Designing a minibinder against a GerMN domain-containing protein from Treponema vincentii

Asp111 is the residue to notice first. It is a negatively charged side chain on a target loop, surrounded by mostly nonpolar neighbours: Ile110, Val113, Pro114 and Ala115, with Tyr116 just beyond. Arg58 lies close by, and a second patch, formed by Ala73, Gln74, Leu76 and Thr77, extends the surface. Phe85 and Tyr86 complete the site, with Asp84 at its edge.

The target is a GerMN domain-containing protein from Treponema vincentii, and the sequence used may be only one domain of it. The binder is a 91-residue helical minibinder. All the structures and all the changes in binding described here were computed, not measured.

Target sequence: MERTLLYFPANDHTVGVEERYLPQLPESEFAVSLVNELLLGPSDHRFLRFADPQLRLRSCFVRDNALYVDLPAQVLTPAVKAPDFYTVYTLLQKNITVNCKHIDSVYVYIDGVPAYQQL

Starting binder sequence: SEERRVPELKFMLRLILHILSKAFTADDKREALEAARKAKTEEEVRALIADLLAKAAARLDPDDPSDQEAVMFLEYFQEALPDPSILFGPN

A model of the two together, with the target as the first chain:
């Protein structure tokens, strides 16, 4: 069991912090667990969910020190109060870089479309 | 914020082509992607997006159950084009 700080968007456009106790896992498995924990959402009512409760990752895995996160298109159209996608993207980056020292990059996709990557 | 606008709109264009894929032929997608690679200004990319959304609107049927999800995303992108903050947040 590992004490972990999770970073959620807040109603006032700041970043809220919550403590979680997560299983002790190899870092690649831990990173995937962390993303799923973020999608479970905050306990504090001042903080926002990243997405609707039923939203599931399309895929999430680590390869060559990079985390790949593929979100369904429904991340764009939440029914719950949630932030814009840029906020989702940047906070996913923050949660991984703070908690996963050997993950150098986080690549986010919406329905397989690369987010904010140069082509 | 200006330096992000053209890449952000090109990302929106790619999302439109993918998420609304049923509304577009292979030629539509190829032509749009080629035009997007050549586009250098916000105005150029906005015009490309507007054209794609108009094509999708003409081809999708809001009364057809098989098109209902695509129509929902079409309406989202129609709102996002004039107000990109709903996708990209404030500048």
């Amino acid at each position: 069991m590992e004490r972990t700080l999770l970073y959620f968007p807040a109603n006032d456009h700041t970043v809220g912090v919550e403590e979680r106790y997560l299983p002790q896992l190899p870092e690649s498995e831990f990173a995937v667990s962390l993303v799923n924990e973020l999608l479970l959402g905050p306990s504090d009512h001042r903080f926002l969910r990243f997405a609707d409760p039923q939203l599931r990752l399309r895929s999430c895995f680590v390869r060559d020190n990079a985390l790949y996160v593929d979100l369904p298109a429904q991340v764009l159209t939440p029914a719950v109060k949630a932030p814009d996608f840029y906020t989702v993207y940047t906070l996913l980056q923050k949660n991984i870089t703070v908690n996963c020292k050997h993950i150098d990059s986080v690549y986010v996709y919406i329905d397989g479309v690369p987010a904010y990557q140069q082509l | 914020s200006e330096e992000r606008r053209v890449p952000e709109l090109k990302f929106m264009l790619r999302l439109i082509l993918h998420i609304l894929s049923k509304a577009f032929t292979a030629d539509d997608k190829r032509e749009a992607l080629e035009a997007a690679r050549k586009a250098k200004t916000e105005e150029e990319v906005r015009a490309l997006i507007a054209d794609l959304l108009a094509k999708a609107a003409a081809r999708l049927d809001p009364d057809d159950p098989s098109d209902q999800e695509a129509v929902m995303f079409l309406e989202y992108f129609q709102e996002a084009l004039p107000d990109p903050s709903i996708l990209f947040g404030p500048n």

In the starting model, three parts of the binder met the target. Helix 1 placed Phe11 and Leu15 on the nonpolar loop, His18 on Asp111 and Ile19 on Ala73. Helix 4 set Phe73 and Tyr76 over the second patch, with Glu69 hydrogen-bonded to Gln74. Helix 5 and the loop after it brought Leu87 to Phe85, Phe88 to Tyr116 and the backbone of Gly89 to Asp84. Each mutant below was built on the reference, meaning the best design up to that point.

1. The first mutant combined E69R, S85D and F88D. The way I see it, the trio was a loss for binding, as predicted, so the reference stayed as it was. On helix 4, Glu69 had hydrogen-bonded to Gln74, while Arg69 only grazed Ala73, Gln74 and Asp111. On helix 5, Phe88 had rested on Tyr116, and Asp88 held no lasting contact. Asp85 also lost the slight touch Ser85 had on Asp84. A likely reason is that a charged Asp88 cannot replace a large aromatic ring against Tyr116, though the three swaps were not separated.

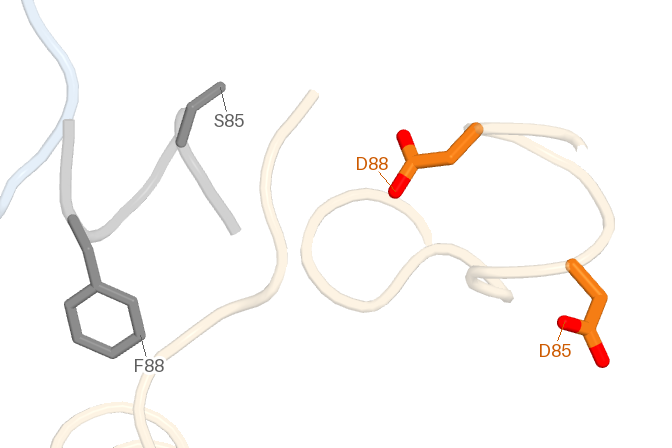
Close-up of F88D and S85D, with the old side chains in gray and the new ones in orange; no target residue, which would be blue, is close enough to be drawn. These views use one predicted model apiece and draw its polar contacts as dashes; the discussion ignores those that don't recur across predictions.

2. Next came E69R with L87D. If we introduced this pair, what we saw was looser predicted binding, and the reference was kept. Leu87, on helix 5, had packed against Phe85 and shared a backbone-to-backbone hydrogen bond with it. Asp87 lost both and made only faint contact with Asp84 and Tyr86. Arg69 again gave up the hydrogen bond to Gln74, and Phe73 moved off that residue, while Glu8 picked up Tyr116. Asp87 probably suited the spot poorly because it is charged where Leu87 was nonpolar, but E69R may share the blame.

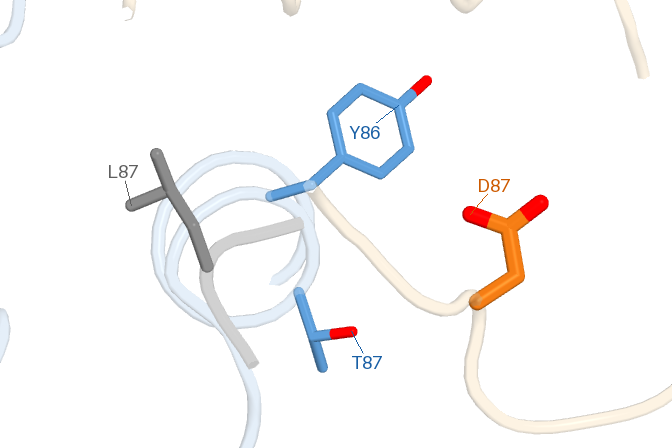
Close-up of L87D beside the target's Tyr86 and Thr87.

3. The third mutant carried R4E, L87F and P90R. What the trio did, basically, was leave predicted binding about as it was, so nothing was carried forward. Residues 4 and 90 held no lasting target contact before or after. Phe87 exchanged Phe85 for Leu76 and Tyr116, and its backbone hydrogen-bonded to Tyr86 and Tyr116. Elsewhere, Glu8 reached Tyr116 and Arg14 hydrogen-bonded to the backbone of Pro114, while Phe73 lost Gln74. Gains and losses may simply have balanced, since Phe87 kept a nonpolar side chain at the interface.

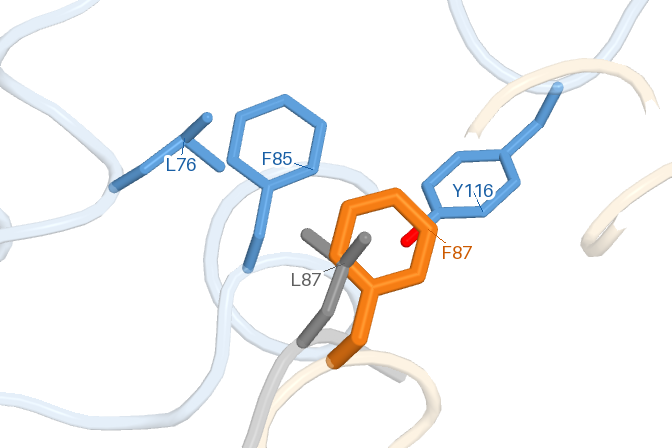
Close-up of L87F near the target's Leu76, Phe85 and Tyr116.

4. This mutant brought together H18R, F73Y and L87M. Binding-wise, the variant was much improved, according to the prediction, and all three swaps entered the reference. His18, on helix 1, had already hydrogen-bonded to Asp111. Arg18 kept the hydrogen bond to that residue's backbone and added a salt bridge to its side chain, despite sitting near the like-charged Arg58. Tyr73 gained a hydrogen bond to the backbone of Gln74, and Met87 settled on Leu76 with backbone pairing to Phe85 and Tyr86. Glu69 lost its hydrogen bond to Gln74. The positive charge facing Asp111 is a plausible contributor, but the swaps arrived together.

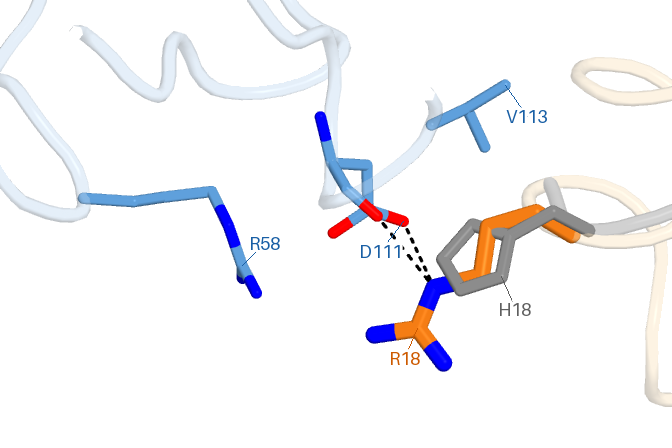
Close-up of H18R with the target's Arg58, Asp111 and Val113.

5. R14L and F88Y were tried together. The way I see it, the pair was a large loss for binding, again a prediction, and neither swap was kept. Leu14, on helix 1, touched Val113 and Leu119 just as Arg14 had. The visible change was on helix 5, where Phe88 had covered Tyr116 and Tyr88 made only slight contact with Asp84 and Tyr86. Met87 also left Leu76, although Phe11 gained Tyr116. Losing the ring contact at Tyr116 may explain part of the drop; the contacts of Leu14 do not.

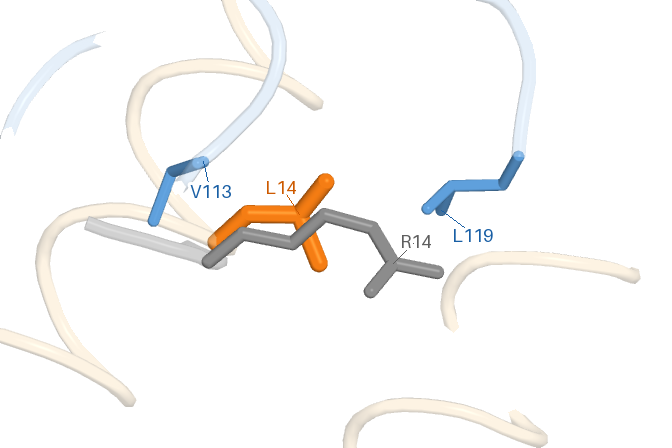
Close-up of R14L by the target's Val113 and Leu119.

6. Here the swaps were R18Y and E69H. If we introduced them, what we saw was much looser binding in the prediction, and the reference did not change. Tyr18 still lay against Asp111 and Val113, but the salt bridge and the hydrogen bond to the Asp111 backbone were gone. His69 made the same faint contact with Gln74 that Glu69 had, and the backbone of Gly89 lost its hydrogen bond to Asp84. The simplest inference is that Tyr18, being uncharged, could not answer the negative charge of Asp111.

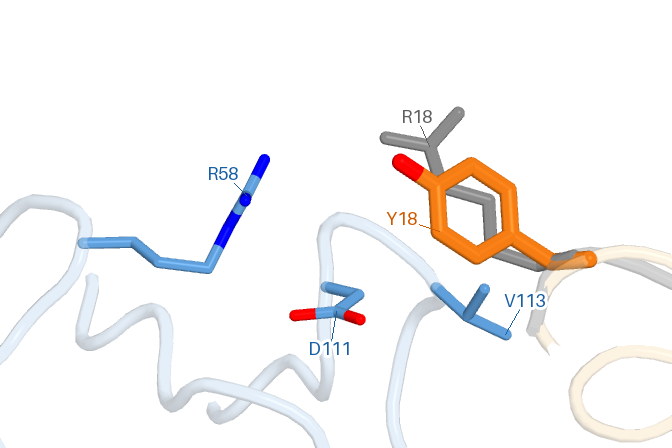
Close-up of R18Y with the target's Arg58, Asp111 and Val113.

7. R18N and Y76K followed. What this pair did, basically, was greatly reduce predicted binding, so both swaps were dropped. Arg18 had bridged to Asp111, and Tyr76, on helix 4, had covered Leu76 and Thr77. The model could not place this variant on the target reliably, so its new contacts cannot be read. Asn18 is shorter than arginine and uncharged, which may have mattered, but the contribution of Lys76 is not separated.

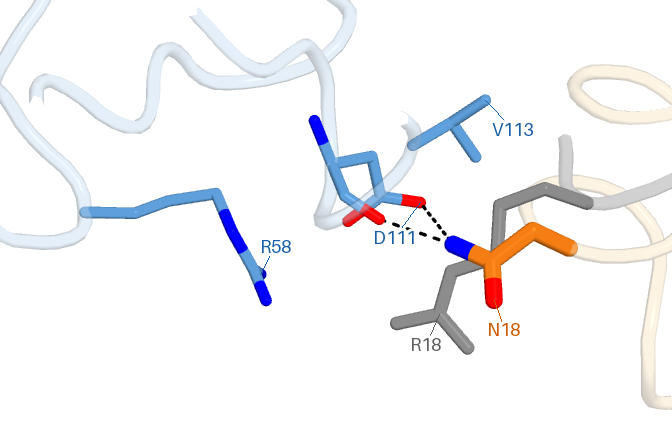
Close-up of R18N with the target's Arg58, Asp111 and Val113.

8. This mutant joined I19F, R37F and F77L. Binding-wise, the variant was badly impaired, as predicted, and the reference held. Ile19, on helix 1, had sat against Ala73. Arg37, on helix 2, had only skimmed Leu119, and Phe77, on helix 4, had done the same at Leu76. The placement of the variant was too uncertain to show what replaced those contacts, so the drop cannot be assigned to any one swap.

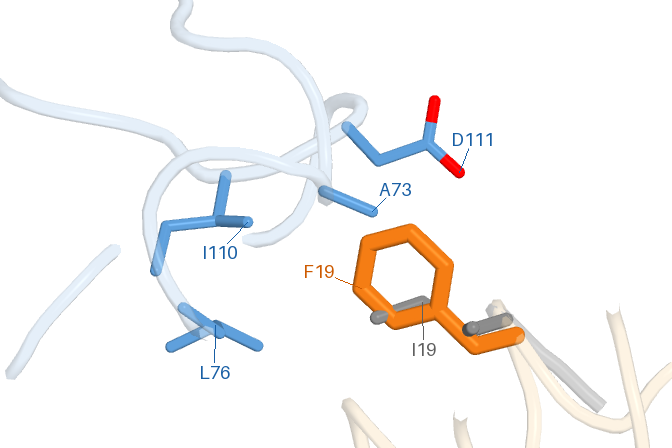
Close-up of I19F around the target's Ala73, Leu76, Ile110 and Asp111.

9. P7I was paired with P82E. The way I see it, the two together were a plain gain for binding, by prediction, and both joined the reference. Pro7, near the start of helix 1, had just grazed Gln118, whereas Ile7 packed against both Tyr116 and Gln118. Residue 82, at the end of helix 4, had no lasting target contact in either form. The larger nonpolar side chain at position 7 is the likelier source of the gain, though P82E was never tested apart from it.

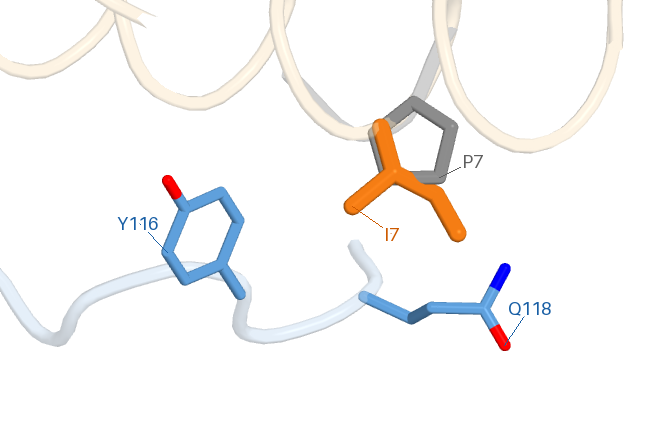
Close-up of P7I against the target's Tyr116 and Gln118.

10. The next mutant held R37P, F77H and G89S. If we introduced all three, what we saw was far looser predicted binding, and the reference stayed put. In the loop after helix 5, Gly89 had offered a backbone hydrogen bond to Asp84; Ser89 lay on Tyr86 instead. Pro37 lost the slight touch on Leu119, and His77 still only brushed Leu76. Met87 lost its backbone pairing with Phe85 and Tyr86, and Phe11 let go of Phe85. New contacts from Glu69, Met72 and Tyr73 to Gln74 and Thr77 did not make up for this. The broken backbone pairing may be part of the cause.

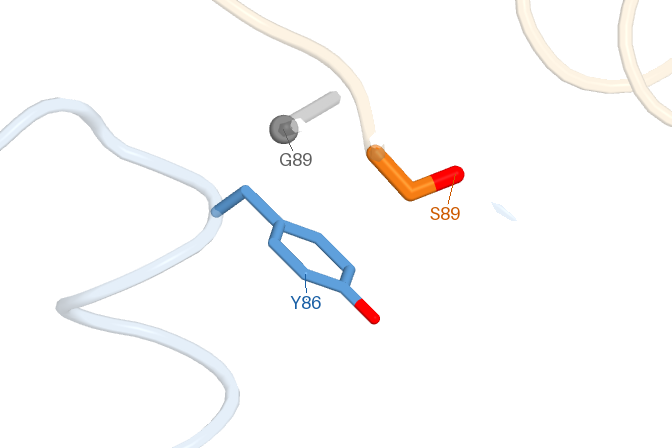
Close-up of G89S beside the target's Tyr86.

11. L15I and Y76F were introduced as a pair. What they did, basically, was reduce predicted binding, and neither was carried forward. Ile15, on helix 1, touched Ile110 and Val113 exactly as Leu15 had. Phe76 likewise kept Leu76 and Thr77, without tyrosine's hydroxyl. The listed contacts did not change, so they do not explain the loss.

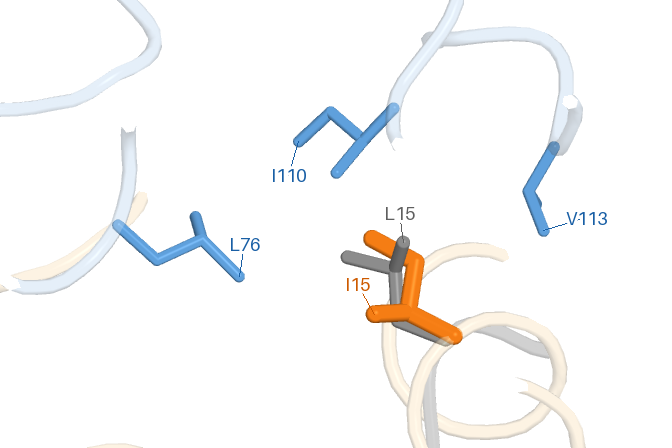
Close-up of L15I near the target's Leu76, Ile110 and Val113.

12. This time the swaps were L15Y, F77V and F88M. Binding-wise, the variant was severely impaired in the prediction, leaving the reference as before. Leu15 had rested on Ile110 and Val113, Phe88 on Tyr116, and Phe77 had scarcely met Leu76. No dependable placement came out for the variant, so its contacts say little. Tyr15 is bulkier and more polar than leucine, which may not suit that nonpolar spot, but three swaps were in play.

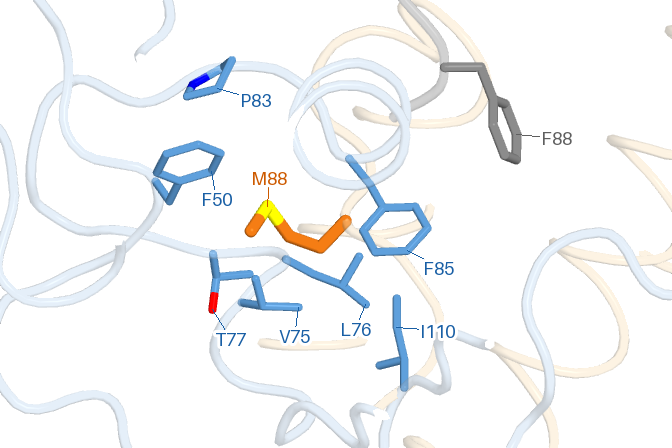
Close-up of F88M, with the target's Leu76, Phe85 and Ile110 among the residues drawn.

13. F11L and I19F came next, both on helix 1. The way I see it, the combination was a large loss for binding, as modelled, and the reference was unchanged. Phe11 had spread across Phe85, Ile110, Val113, Pro114 and Ala115, while Leu11 kept only Ala115. Phe19 held Ala73 and added Asp111. Glu8 gained a hydrogen bond to Tyr116, but Tyr73 lost its hold on Gln74 and Thr77. Leu11 is smaller and has no ring, which probably accounts for some of the lost coverage.

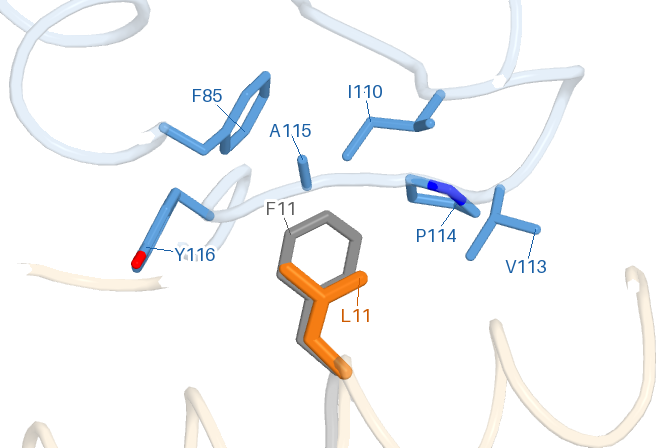
Close-up of F11L among the target's Phe85, Ile110, Val113, Pro114, Ala115 and Tyr116.

14. R4F, S85D and G89L made up this mutant. If we introduced them, what we saw was much looser binding, again only predicted, and none was kept. Arg4, on helix 1, had packed on Tyr86, and Phe4 barely reached it. Asp85 grazed Asp84 just as Ser85 had. Leu89 lay on Asp84 and Tyr86, but the backbone hydrogen bond from Gly89 to Asp84 was lost, as was one from Met87 to Phe85. Those lost hydrogen bonds may have outweighed the extra nonpolar contact.

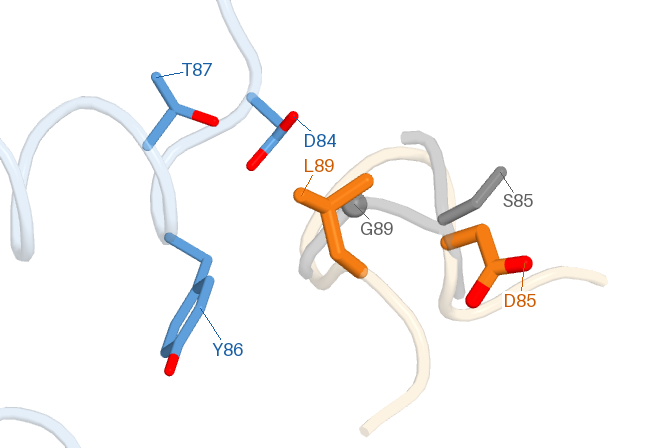
Close-up of G89L and S85D with the target's Asp84, Tyr86 and Thr87.

15. The swaps here were R4M, L15K and F77E. What the trio did, basically, was sharply reduce predicted binding, so the reference went on unaltered. Leu15 had sat on Ile110 and Val113, Arg4 on Tyr86, and Phe77 lightly by Leu76. The variant could not be placed with confidence. Lys15 would set a charge against nonpolar residues, a reasonable suspect, but the other two swaps cannot be cleared.

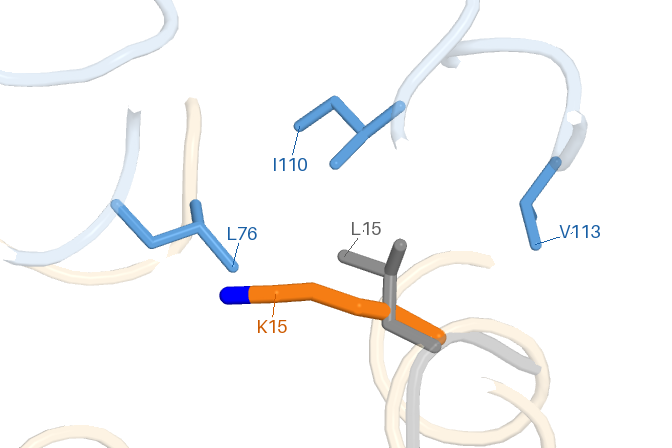
Close-up of L15K near the target's Leu76, Ile110 and Val113.

16. R14L returned, this time with I19Y. Binding-wise, the variant was heavily impaired, by prediction, and the reference remained. Leu14 kept Leu119 and added Val113. Tyr19 kept Ala73 and added Ile110 and Asp111. Against that, Arg18 no longer packed on Asp111, and Tyr73 lost its hydrogen bond to the backbone of Gln74. The swapped residues gained contacts, so those contacts do not explain the drop; the bulkier Tyr19 may have disturbed its neighbours.

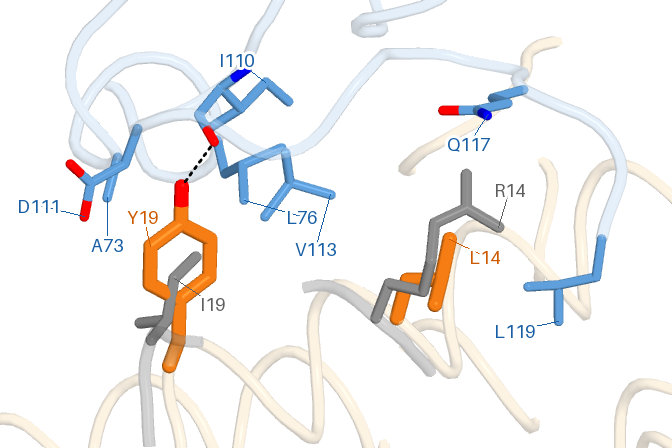
Close-up of I19Y and R14L, with the target's Ala73, Ile110, Asp111, Val113 and Leu119 among the residues drawn.

17. F11Y was combined with G89E. The way I see it, the pair was a large predicted loss for binding, and it was set aside. Tyr11 kept Ile110, Val113, Pro114 and Ala115 but lost Phe85. Glu89 packed on Tyr86, and the backbone hydrogen bond to Asp84 disappeared. Tyrosine's added polar hydroxyl may be unwelcome in so nonpolar a spot, though G89E could equally be responsible.

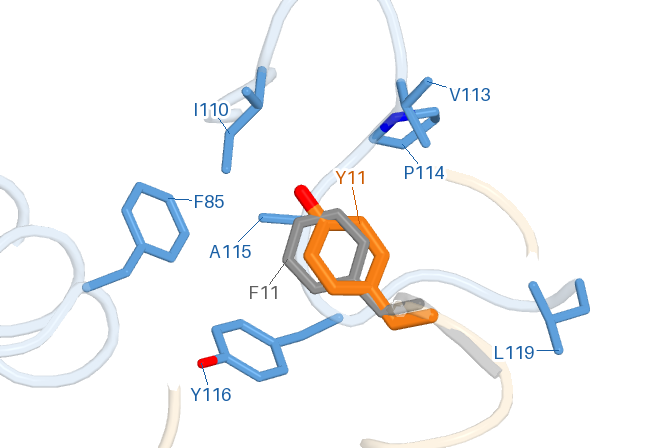
Close-up of F11Y with the target's Phe85, Ile110, Val113, Pro114 and Ala115 among the residues drawn.

18. The last mutant paired R18K with Y76F. If we introduced both, what we saw was roughly steady predicted binding, so the reference was not replaced. Lys18 kept the salt bridge to Asp111 and the hydrogen bond to its backbone, and still packed on Val113. Phe76 covered Leu76 and Thr77 as Tyr76 had. Lysine's positive charge probably stood in for that of arginine.

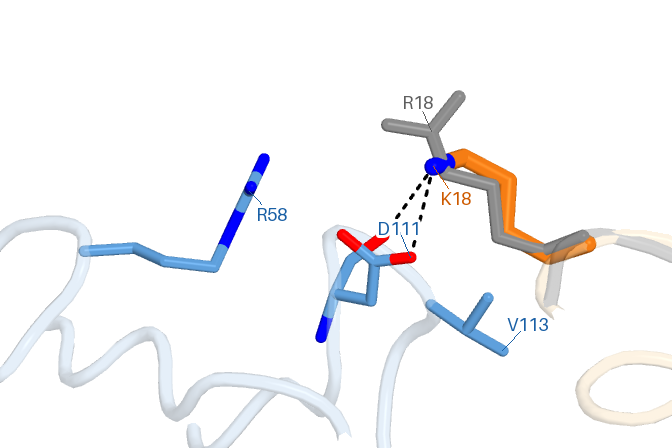
Close-up of R18K with the target's Arg58, Asp111 and Val113.

The best design overall was therefore the mutant from paragraph 9. It carries P7I, H18R, F73Y, P82E and L87M, and is predicted to bind far better than the starting design.

Final binder sequence: SEERRVIELKFMLRLILRILSKAFTADDKREALEAARKAKTEEEVRALIADLLAKAAARLDPDDPSDQEAVMYLEYFQEALEDPSIMFGPN

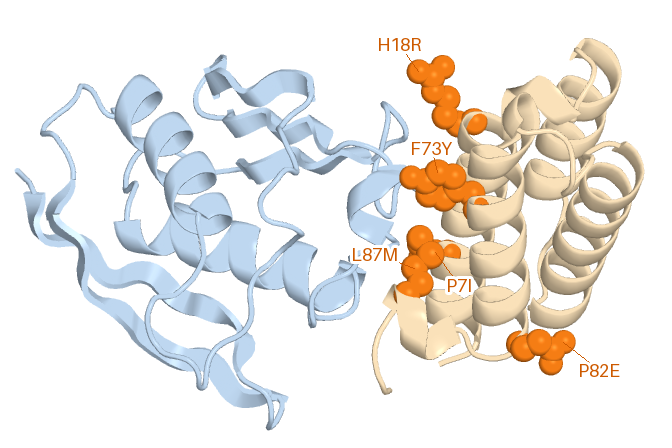
The whole final complex, with the target in pale blue, the binder in pale orange and the side chains that differ from the start as orange spheres.

What does this target want from a binder? The predictions favor a long, positively charged side chain at position 18, facing Asp111. Arginine arrived with the largest gain, lysine roughly matched it, and the mutants with tyrosine or asparagine there fell far behind.

Around that charge, helix 1 should stay nonpolar and well fitted. Phe11 covers the loop from Ile110 to Ala115 and reaches Phe85, and both replacements lost Phe85. Leu15 and Ile19 also look best left alone: even isoleucine at 15 came with a loss, and larger aromatics at 19 did poorly each time. Isoleucine at position 7 adds useful cover on Tyr116 and Gln118. Arg14 is worth keeping too, although the contacts do not show why.

On helix 4, an aromatic residue at position 76 suits Leu76 and Thr77, and Tyr73 adds a hydrogen bond to the backbone of Gln74. The Glu69 hydrogen bond to Gln74 seems dispensable, since it was absent when binding was predicted to improve most. Phe77 barely meets the target, yet every mutant that changed it was far worse.

On helix 5, position 87 favors a nonpolar side chain, and Phe88 suits Tyr116 better than aspartate, tyrosine or methionine did. Gly89 should probably stay glycine, because serine, leucine and glutamate all lost its backbone hydrogen bond to Asp84.

The things to avoid are charge on the nonpolar patches, loss of the positive charge at Asp111, and extra bulk where the fit is already close. Every mutant combined swaps, so these are leanings rather than proofs, and only an experiment could show whether the final design binds.